Biochemist: The target is a DUF1367 family protein from Gammaproteobacteria: MTELALVKISGSTFVPLSSYDEETAHRWKNGAVIRAEFREVRNPRFHRKFFALVNLAFQYWEPAEIEHPRHGRFTPQKDFDEFRKWLLVQAGFFDVIGYPDGSVRLRAKSIRWAKMDDEEFSRLYQAVFNVIWERLLSQTFSSPLEMENVVNQLMGYA

The starting minibinder is: QLSLEEIADFLRAVIRHMPELFPPPPGSPSSPPSGGGGYDMFFSKERLRELQRKFQEWQERQRRQ

Predicted structure:
């Protein structure tokens, strides 16, 4: 299932919220007929803040170089949606799916933006923030406070 | 035998304390997946037993320190 954040700009017109959402929409050909289920975000500030944080991490994080015997070293390309899901799993926001042979699969939870209250957001945001700080960006910023200040500056980003 | 809820809580504890046992962040879709899709992480029964052993060893080392 494809997730796409949209902004209603007039009457019946919607546009992608971010450049990432624009890229997602670009995967459909012109003239495609799309059936969608819409849910209005309960708190747009929560939604903006979460994606400001994840986008900050995505922009600064560099995948490990891969050594290729013939072509030398290169850095793999990044996928925002895969990175976001990885963050959610690392933050503990996943479901476990069990199989008869005793194996399991982890699946990142879908975020319920339409129903999210302050307490749920605080838990989600802080857990993802801690993963980003501890695993990805502690060498990029001098302190967690500096990273949070940058996220707050990006809150004006649409 | 653990319930799915108990497995989930166990894996949350492992990822918090021994995150190196989980796949690193994935690369682009055009590259080989570094963790078999990352977000649909698969753990065989044998891998779960291995994680349990490693986590118990880690806990024992922490109690001795």
């Amino acid at each position: 299932m494809t997730e796409l954040a949209l902004v209603k700009i007039s009457g019946s017109t919607f546009v992608p919220l971010s450049s990432y959402d624009e890229e997602t929409a670009h995967r459909w050909k012109n003239g495609a007929v799309i059936r969608a289920e819409f849910r209005e975000v309960r708190n747009p500030r929560f939604h903006r803040k979460f994606f400001a944080l994840v986008n900050l991490a995505f922009q600064y994080w560099e995948p490990a170089e891969i050594e290729h015997p013939r072509h030398g070293r290169f850095t793999p390309q990044k996928d925002f949606d895969e990175f976001r899901k990885w963050l959610l799993v690392q933050a503990g926001f996943f479901d476990v799916i069990g199989y008869p042979d005793g194996s399991v699969r982890l699946r990142a939870k879908s975020i319920r933006w339409a129903k999210m209250d302050d307490e749920e957001f605080s838990r989600l945001y802080q857990a993802v923030f801690n993963v980003i700080w501890e695993r990805l960006l502690s060498q990029t910023f001098s302190s967690p406070l500096e990273m949070e200040n940058v996220v707050n500056q990006l809150m004006g980003y649409a | 035998q653990l319930s799915l809820e108990e497995i989930a809580d166990f894996l949350r504890a492992v990822i918090r304390h021994m995150p190196e046992l989980f796949p690193p962040p994935p690369g682009s879709p055009s590259s080989p997946p570094s963790g078999g899709g990352g977000y649909d992480m698969f753990f065989s029964k044998e891998r779960l037993r291995e994680l349990q052993r490693k986590f118990q060893e880690w806990q024992e080392r922490q109690r001795r320190q």

All structures and binding effects here are predicted rather than measured.

What does F43Y do in the first round?

Structural biologist: The modelled interface holds level, so the starting design remains the running best. Like phenylalanine, tyrosine makes a backbone hydrogen bond with target Val104 and rests against Val104 and Leu106. Its hydroxyl appears to add little.

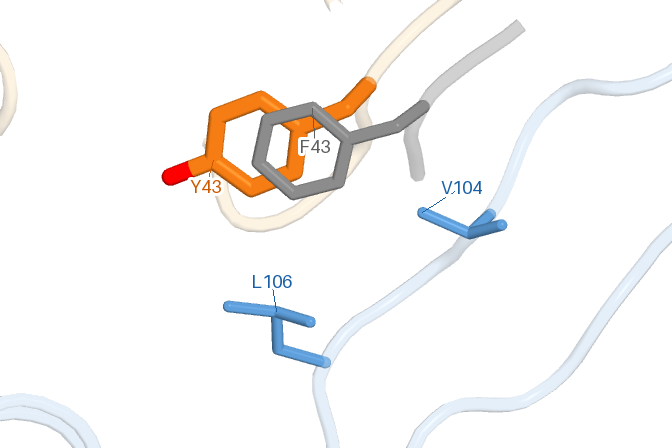
Binder substitution F43Y is shown beside target Val104 and Leu106, with the old side chain gray, the new one orange and target residues blue. Each close-up shows one of several predicted models, with close polar atoms joined by dashes; the text follows the consensus of the predictions, so the two can differ.

Biochemist: What about I15K?

Structural biologist: It is strongly disfavored by the calculation and dropped. Ile15, in the binder's first helix, touches target Val89 and Gln90. With lysine there is no reliable placement of the binder, perhaps because an uncompensated charge replaces a nonpolar contact.

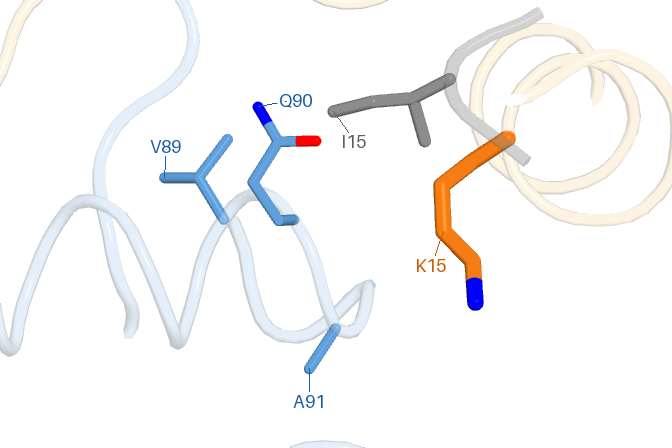
I15K is shown with target Val89, Gln90 and Ala91.

Biochemist: And H17D with K54L?

Structural biologist: Binding is about as likely, by the model, and neither is kept. These helical binder positions have no consistent target contact before or after.

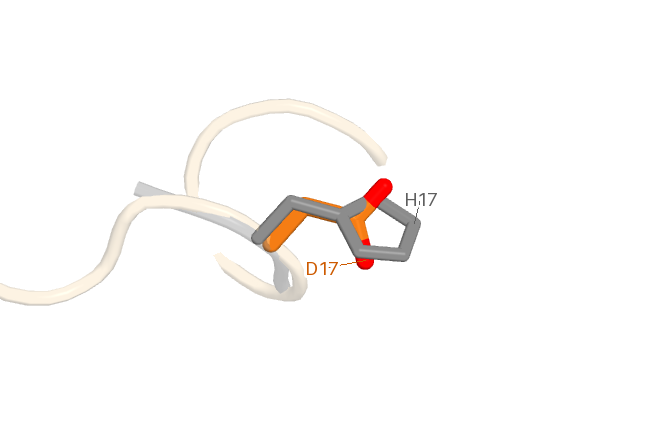
H17D is shown with no target residue near enough to draw.

Biochemist: How do P24G and D40E fare?

Structural biologist: The modelled interface improves, making this the running best. Both binder loop residues previously only grazed the target. Now the Gly24 backbone hydrogen-bonds to target Trp86, while Glu40 lies against target Arg105 and forms a salt bridge with Arg107. Glycine's flexibility or glutamate's longer reach could explain the gain.

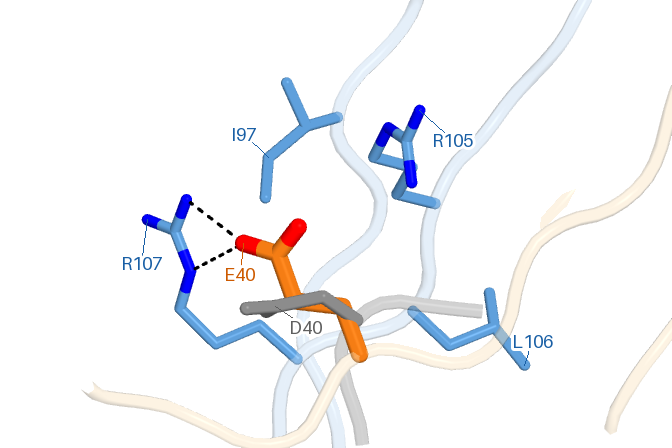
D40E appears with target Arg105, Leu106 and Arg107.

Biochemist: What follows from M41E with K45P?

Structural biologist: The pair is favored by the calculation and carried forward. In the binder's strand, Glu41 keeps methionine's contacts with target Val89 and Leu106 and adds a hydrogen bond to Gln90. Pro45, in the binder's second helix, touches target Ser103 as well as Gly102, which lysine already reached. Their contributions cannot be separated.

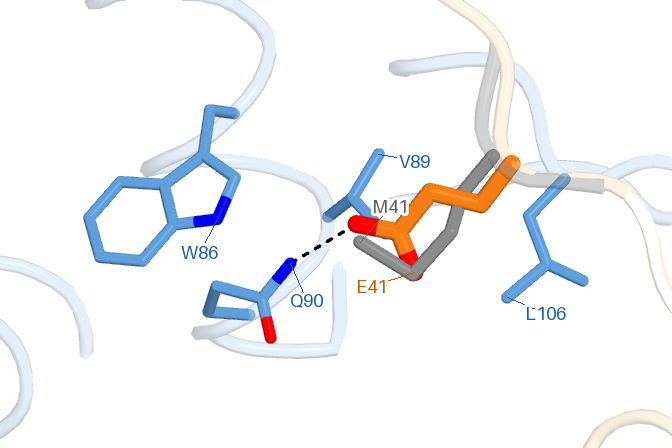
M41E is shown among target Trp86, Val89, Gln90 and Leu106.

Biochemist: What happens with E41R?

Structural biologist: The design is less likely to bind, by the model, so glutamate stays. Arginine preserves the backbone bond to target Leu106 but loses the Gln90 hydrogen bond and the packing against Val89 and Leu106. Its greater length or opposite charge may fit poorly.

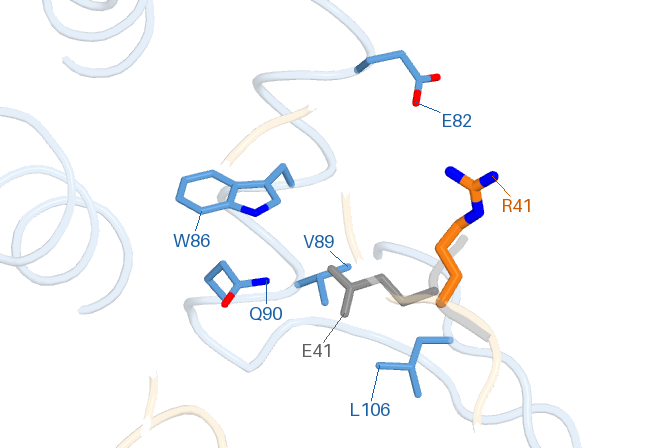
E41R appears with target Glu82, Trp86, Val89, Gln90 and Leu106.

Biochemist: And I15K on the current running best?

Structural biologist: This time the modelled interface improves, and lysine is kept. Isoleucine here touches only target Gln90, whereas lysine contacts Val89 too and hydrogen-bonds to Gln90. The backbones of binder Pro19 and Phe22 also gain bonds to target Arg135.

Binder Glu41 now meets the same Val89 and Gln90, so its negative charge may accommodate a lysine that was disfavored alongside methionine. That is an inference, since other positions have changed too.

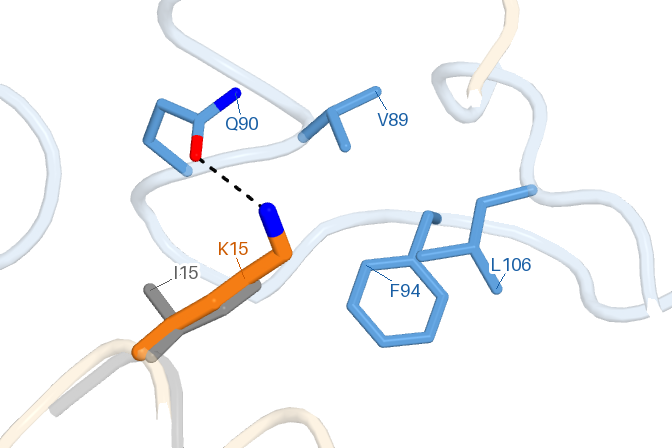
I15K is shown with target Val89, Gln90, Phe94 and Leu106.

Biochemist: What do L11A and F43M do together?

Structural biologist: The calculation has no clear preference, so the running best stands. Alanine only brushes target Leu106, which leucine sat against, while methionine preserves phenylalanine's contacts with target Val104 and Leu106. An aromatic ring seems dispensable at binder position 43.

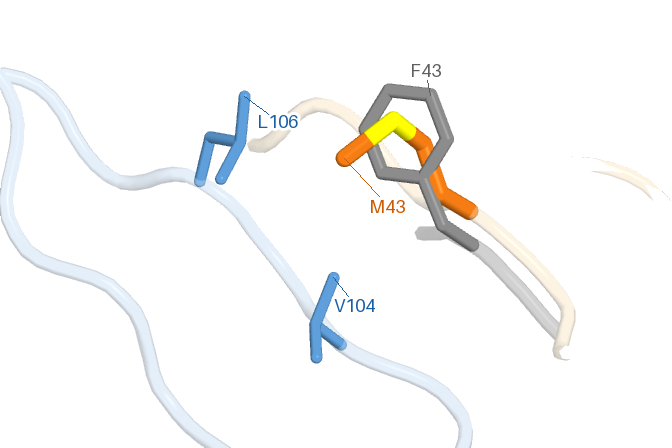
F43M appears beside target Val104 and Leu106.

Biochemist: And F42M?

Structural biologist: The modelled interface is about as good, and phenylalanine stays. This strand position trades contact with target Ser103 for Tyr99 and Arg105, apparently an even exchange.

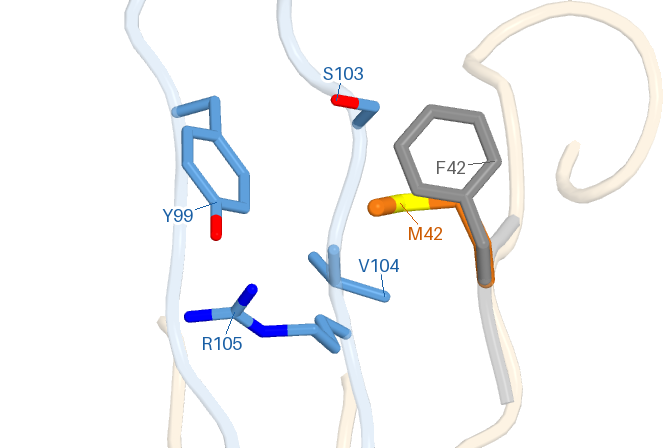
F42M is shown with target Tyr99, Ser103 and Arg105.

Biochemist: How does E41N fare?

Structural biologist: The modelled interface deteriorates sharply, so glutamate remains. Asparagine holds on to target Leu106 but loses the Val89 contact and Gln90 hydrogen bond, and binder Lys15 no longer rests against Gln90. A shorter, neutral side chain may lack both the reach and the charge this spot favors.

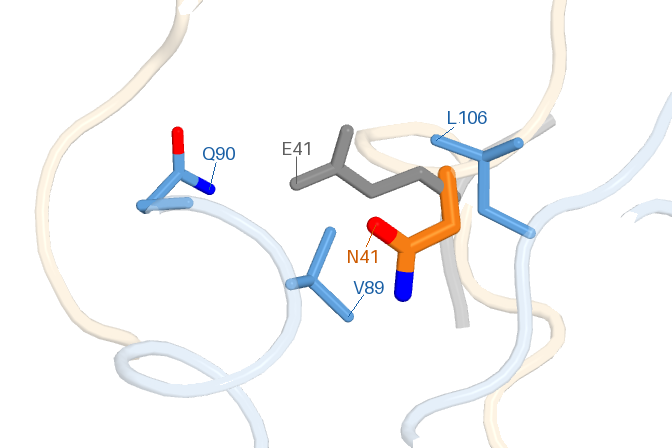
E41N appears with target Val89, Gln90 and Leu106.

Biochemist: What about R12Q?

Structural biologist: It is disfavored by the calculation and set aside. From the binder's first helix, arginine hydrogen-bonds to the backbone of target Gly92 and Phe94. Glutamine touches both but makes neither bond, suggesting that arginine's long reach and hydrogen-bond donors matter.

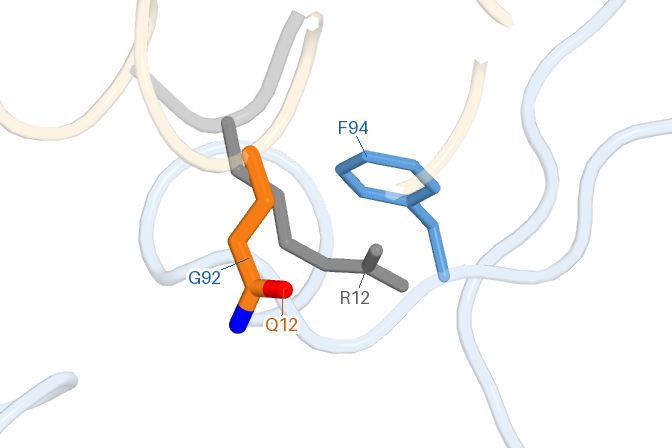
R12Q is shown beside target Gly92 and Phe94.

Biochemist: And Y39V?

Structural biologist: Binding becomes less likely, by the model, so tyrosine stays in the binder's loop. Valine still touches target Lys85 and Trp86 but loses Val89, and the backbone hydrogen bond to Glu82 becomes a simple contact. The larger ring probably spans this target helix better.

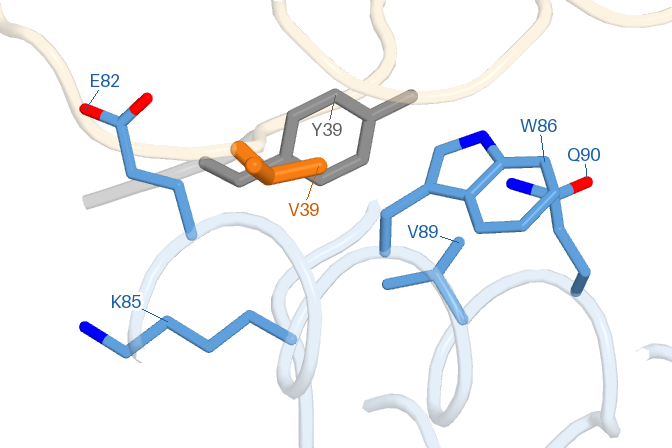
Y39V appears with target Glu82, Lys85, Trp86 and Val89.

Biochemist: What comes of L4T with P23G?

Structural biologist: The modelled interface deteriorates, and neither is kept. Threonine retains leucine's contact with target Val96 but loses Gly98. Glycine preserves proline's backbone bonds to target Trp86 and Arg135. Either reduced nonpolar coverage or a looser loop could be responsible.

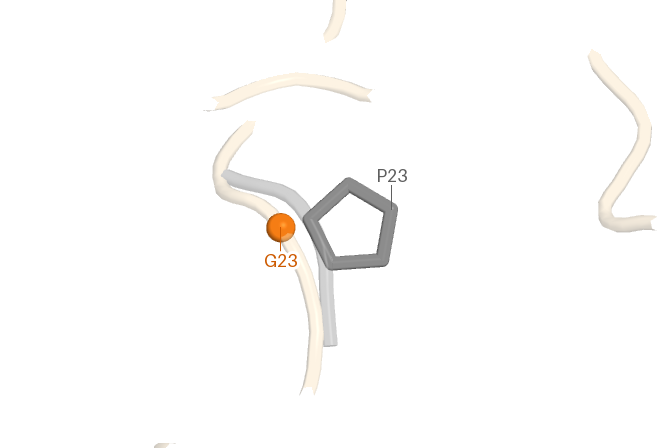
P23G is shown with no target residue close enough to include.

Biochemist: What does G38S do?

Structural biologist: The calculation is essentially indifferent, and glycine stays. Serine hydrogen-bonds to target Lys85, which this loop position previously only skimmed. The added bond brings no evident benefit, and the contacts do not say why.

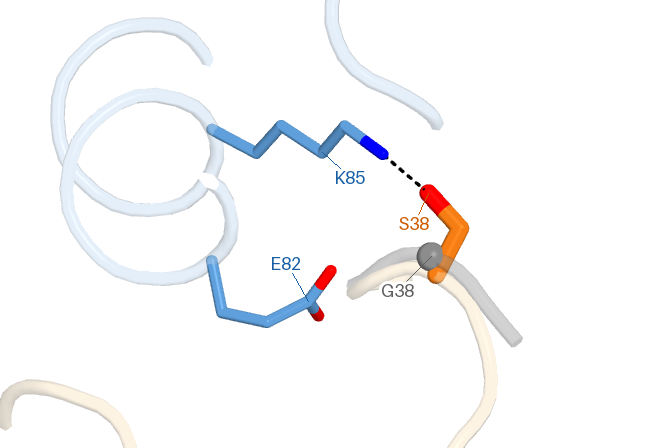
G38S appears near target Glu82 and Lys85.

Biochemist: And A8R with P19I?

Structural biologist: The design is far less likely to bind, by the model, and is discarded. Arginine touches target Val96 as alanine did. Isoleucine meets target Glu134 and Arg135 but lacks proline's backbone bond to Arg135. The binder shifts, and its Phe22 and Pro23 lose backbone bonds to target Arg135 and Trp86, respectively. Added bulk in the helix or altered loop geometry might cause this.

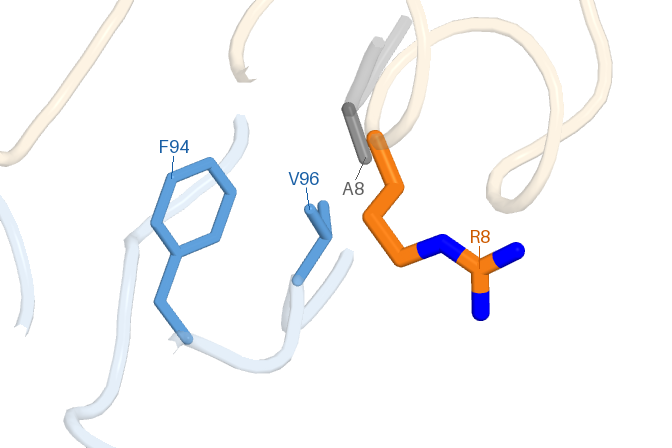
A8R is shown with target Phe94 and Val96.

Biochemist: How about F22W with P25I?

Structural biologist: The pair is heavily disfavored by the calculation and dropped. Binder Pro25 nestles among target Trp61, Phe83, Trp86 and Leu136, whereas isoleucine touches Arg135 instead. Binder position 22 exchanges its backbone bond to Arg135 for contacts with target Gln90 and Leu106. Proline rings sit well against aromatic faces, so leaving that pocket is plausibly costly, though either substitution could drive the rearrangement.

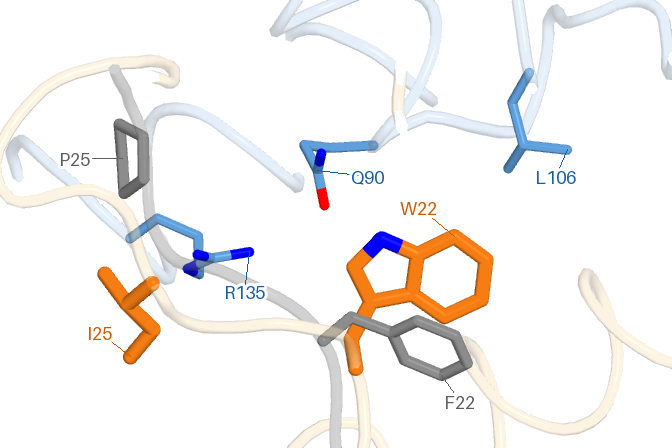
P25I and F22W appear with target Gln90, Leu106 and Arg135, with the old binder laid onto the new pose.

Biochemist: What if G38S comes with F42Y?

Structural biologist: The modelled interface is comparable, leaving the running best in place. Serine again bonds to target Lys85, and tyrosine adds target Arg105 to the existing Ser103 contact, without an evident gain.

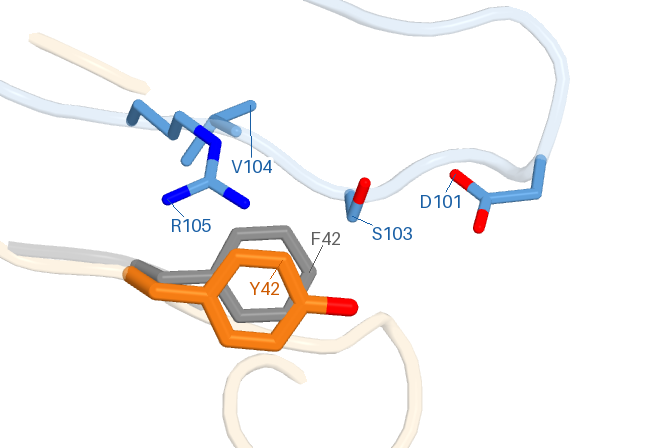
F42Y is shown with target Asp101, Ser103, Val104 and Arg105.

Biochemist: And P29M with E40R?

Structural biologist: Binding is about equally likely, by the model, and neither is adopted. Binder position 29 moves from target Ala64 to Phe74. Arginine gives up glutamate's salt bridges with target Arg105 and Arg107 and puts a like charge beside Arg107. The contacts do not explain why this is tolerated.

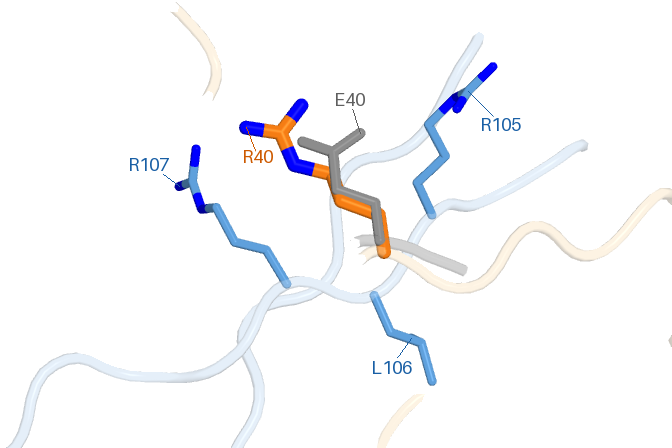
E40R appears beside target Arg105, Leu106 and Arg107.

Biochemist: What do E41T and P45Y do?

Structural biologist: The modelled interface deteriorates greatly, and both are dropped. Of glutamate's contacts, threonine keeps only the backbone bond to target Leu106. Tyrosine retains target Gly102 but loses Ser103, and binder Lys15 loses its hold on target Gln90. The resemblance to E41N suggests a cost at position 41, but tyrosine may contribute.

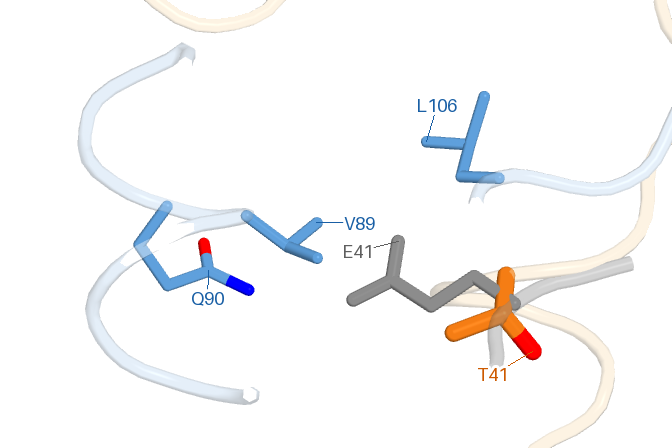
E41T is shown with target Val89, Gln90 and Leu106.

Biochemist: Which design is best overall?

Structural biologist: The one from round seven, carrying I15K, P24G, D40E, M41E and K45P. By the model, it is far more likely to bind than the start, and its interface is confidently predicted.

Its sequence is: QLSLEEIADFLRAVKRHMPELFPGPPGSPSSPPSGGGGYEEFFSPERLRELQRKFQEWQERQRRQ

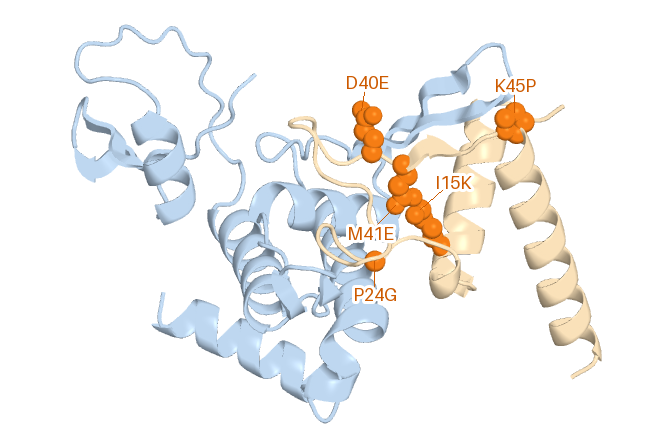
The final complex shows the target in pale blue and the binder in pale orange, with side chains that differ from the start as orange spheres.

Biochemist: What does this target want from a binder?

Structural biologist: The predictions favor a binder strand whose positions 41 and 43 pair with the backbone of target Leu106 and Val104. They favor glutamate at binder position 41 and lysine at 15, both hydrogen-bonding to target Gln90, with lysine helping only in the later design containing that glutamate. They also prefer binder Arg12 reaching the backbone of target Gly92 and Phe94, and the large ring of binder Tyr39 across target Lys85, Trp86 and Val89.

In the favored design, nonpolar binder residues 4, 7, 8 and 11 cover the target's strands. The binder's loop seats Pro25 in the aromatic pocket and offers backbone bonds to target Trp86 and Arg135. Binder positions 38, 42 and 43 tolerate the alternatives tried, and the salt bridges from binder Glu40 appear dispensable, at least alongside P29M.

The predictions argue against arginine or asparagine at binder position 41, glutamine at 12 and valine at 39. They also disfavor L4T with P23G, A8R with P19I, F22W with P25I, and E41T with P45Y, although those warnings apply to the pairs rather than to either member alone.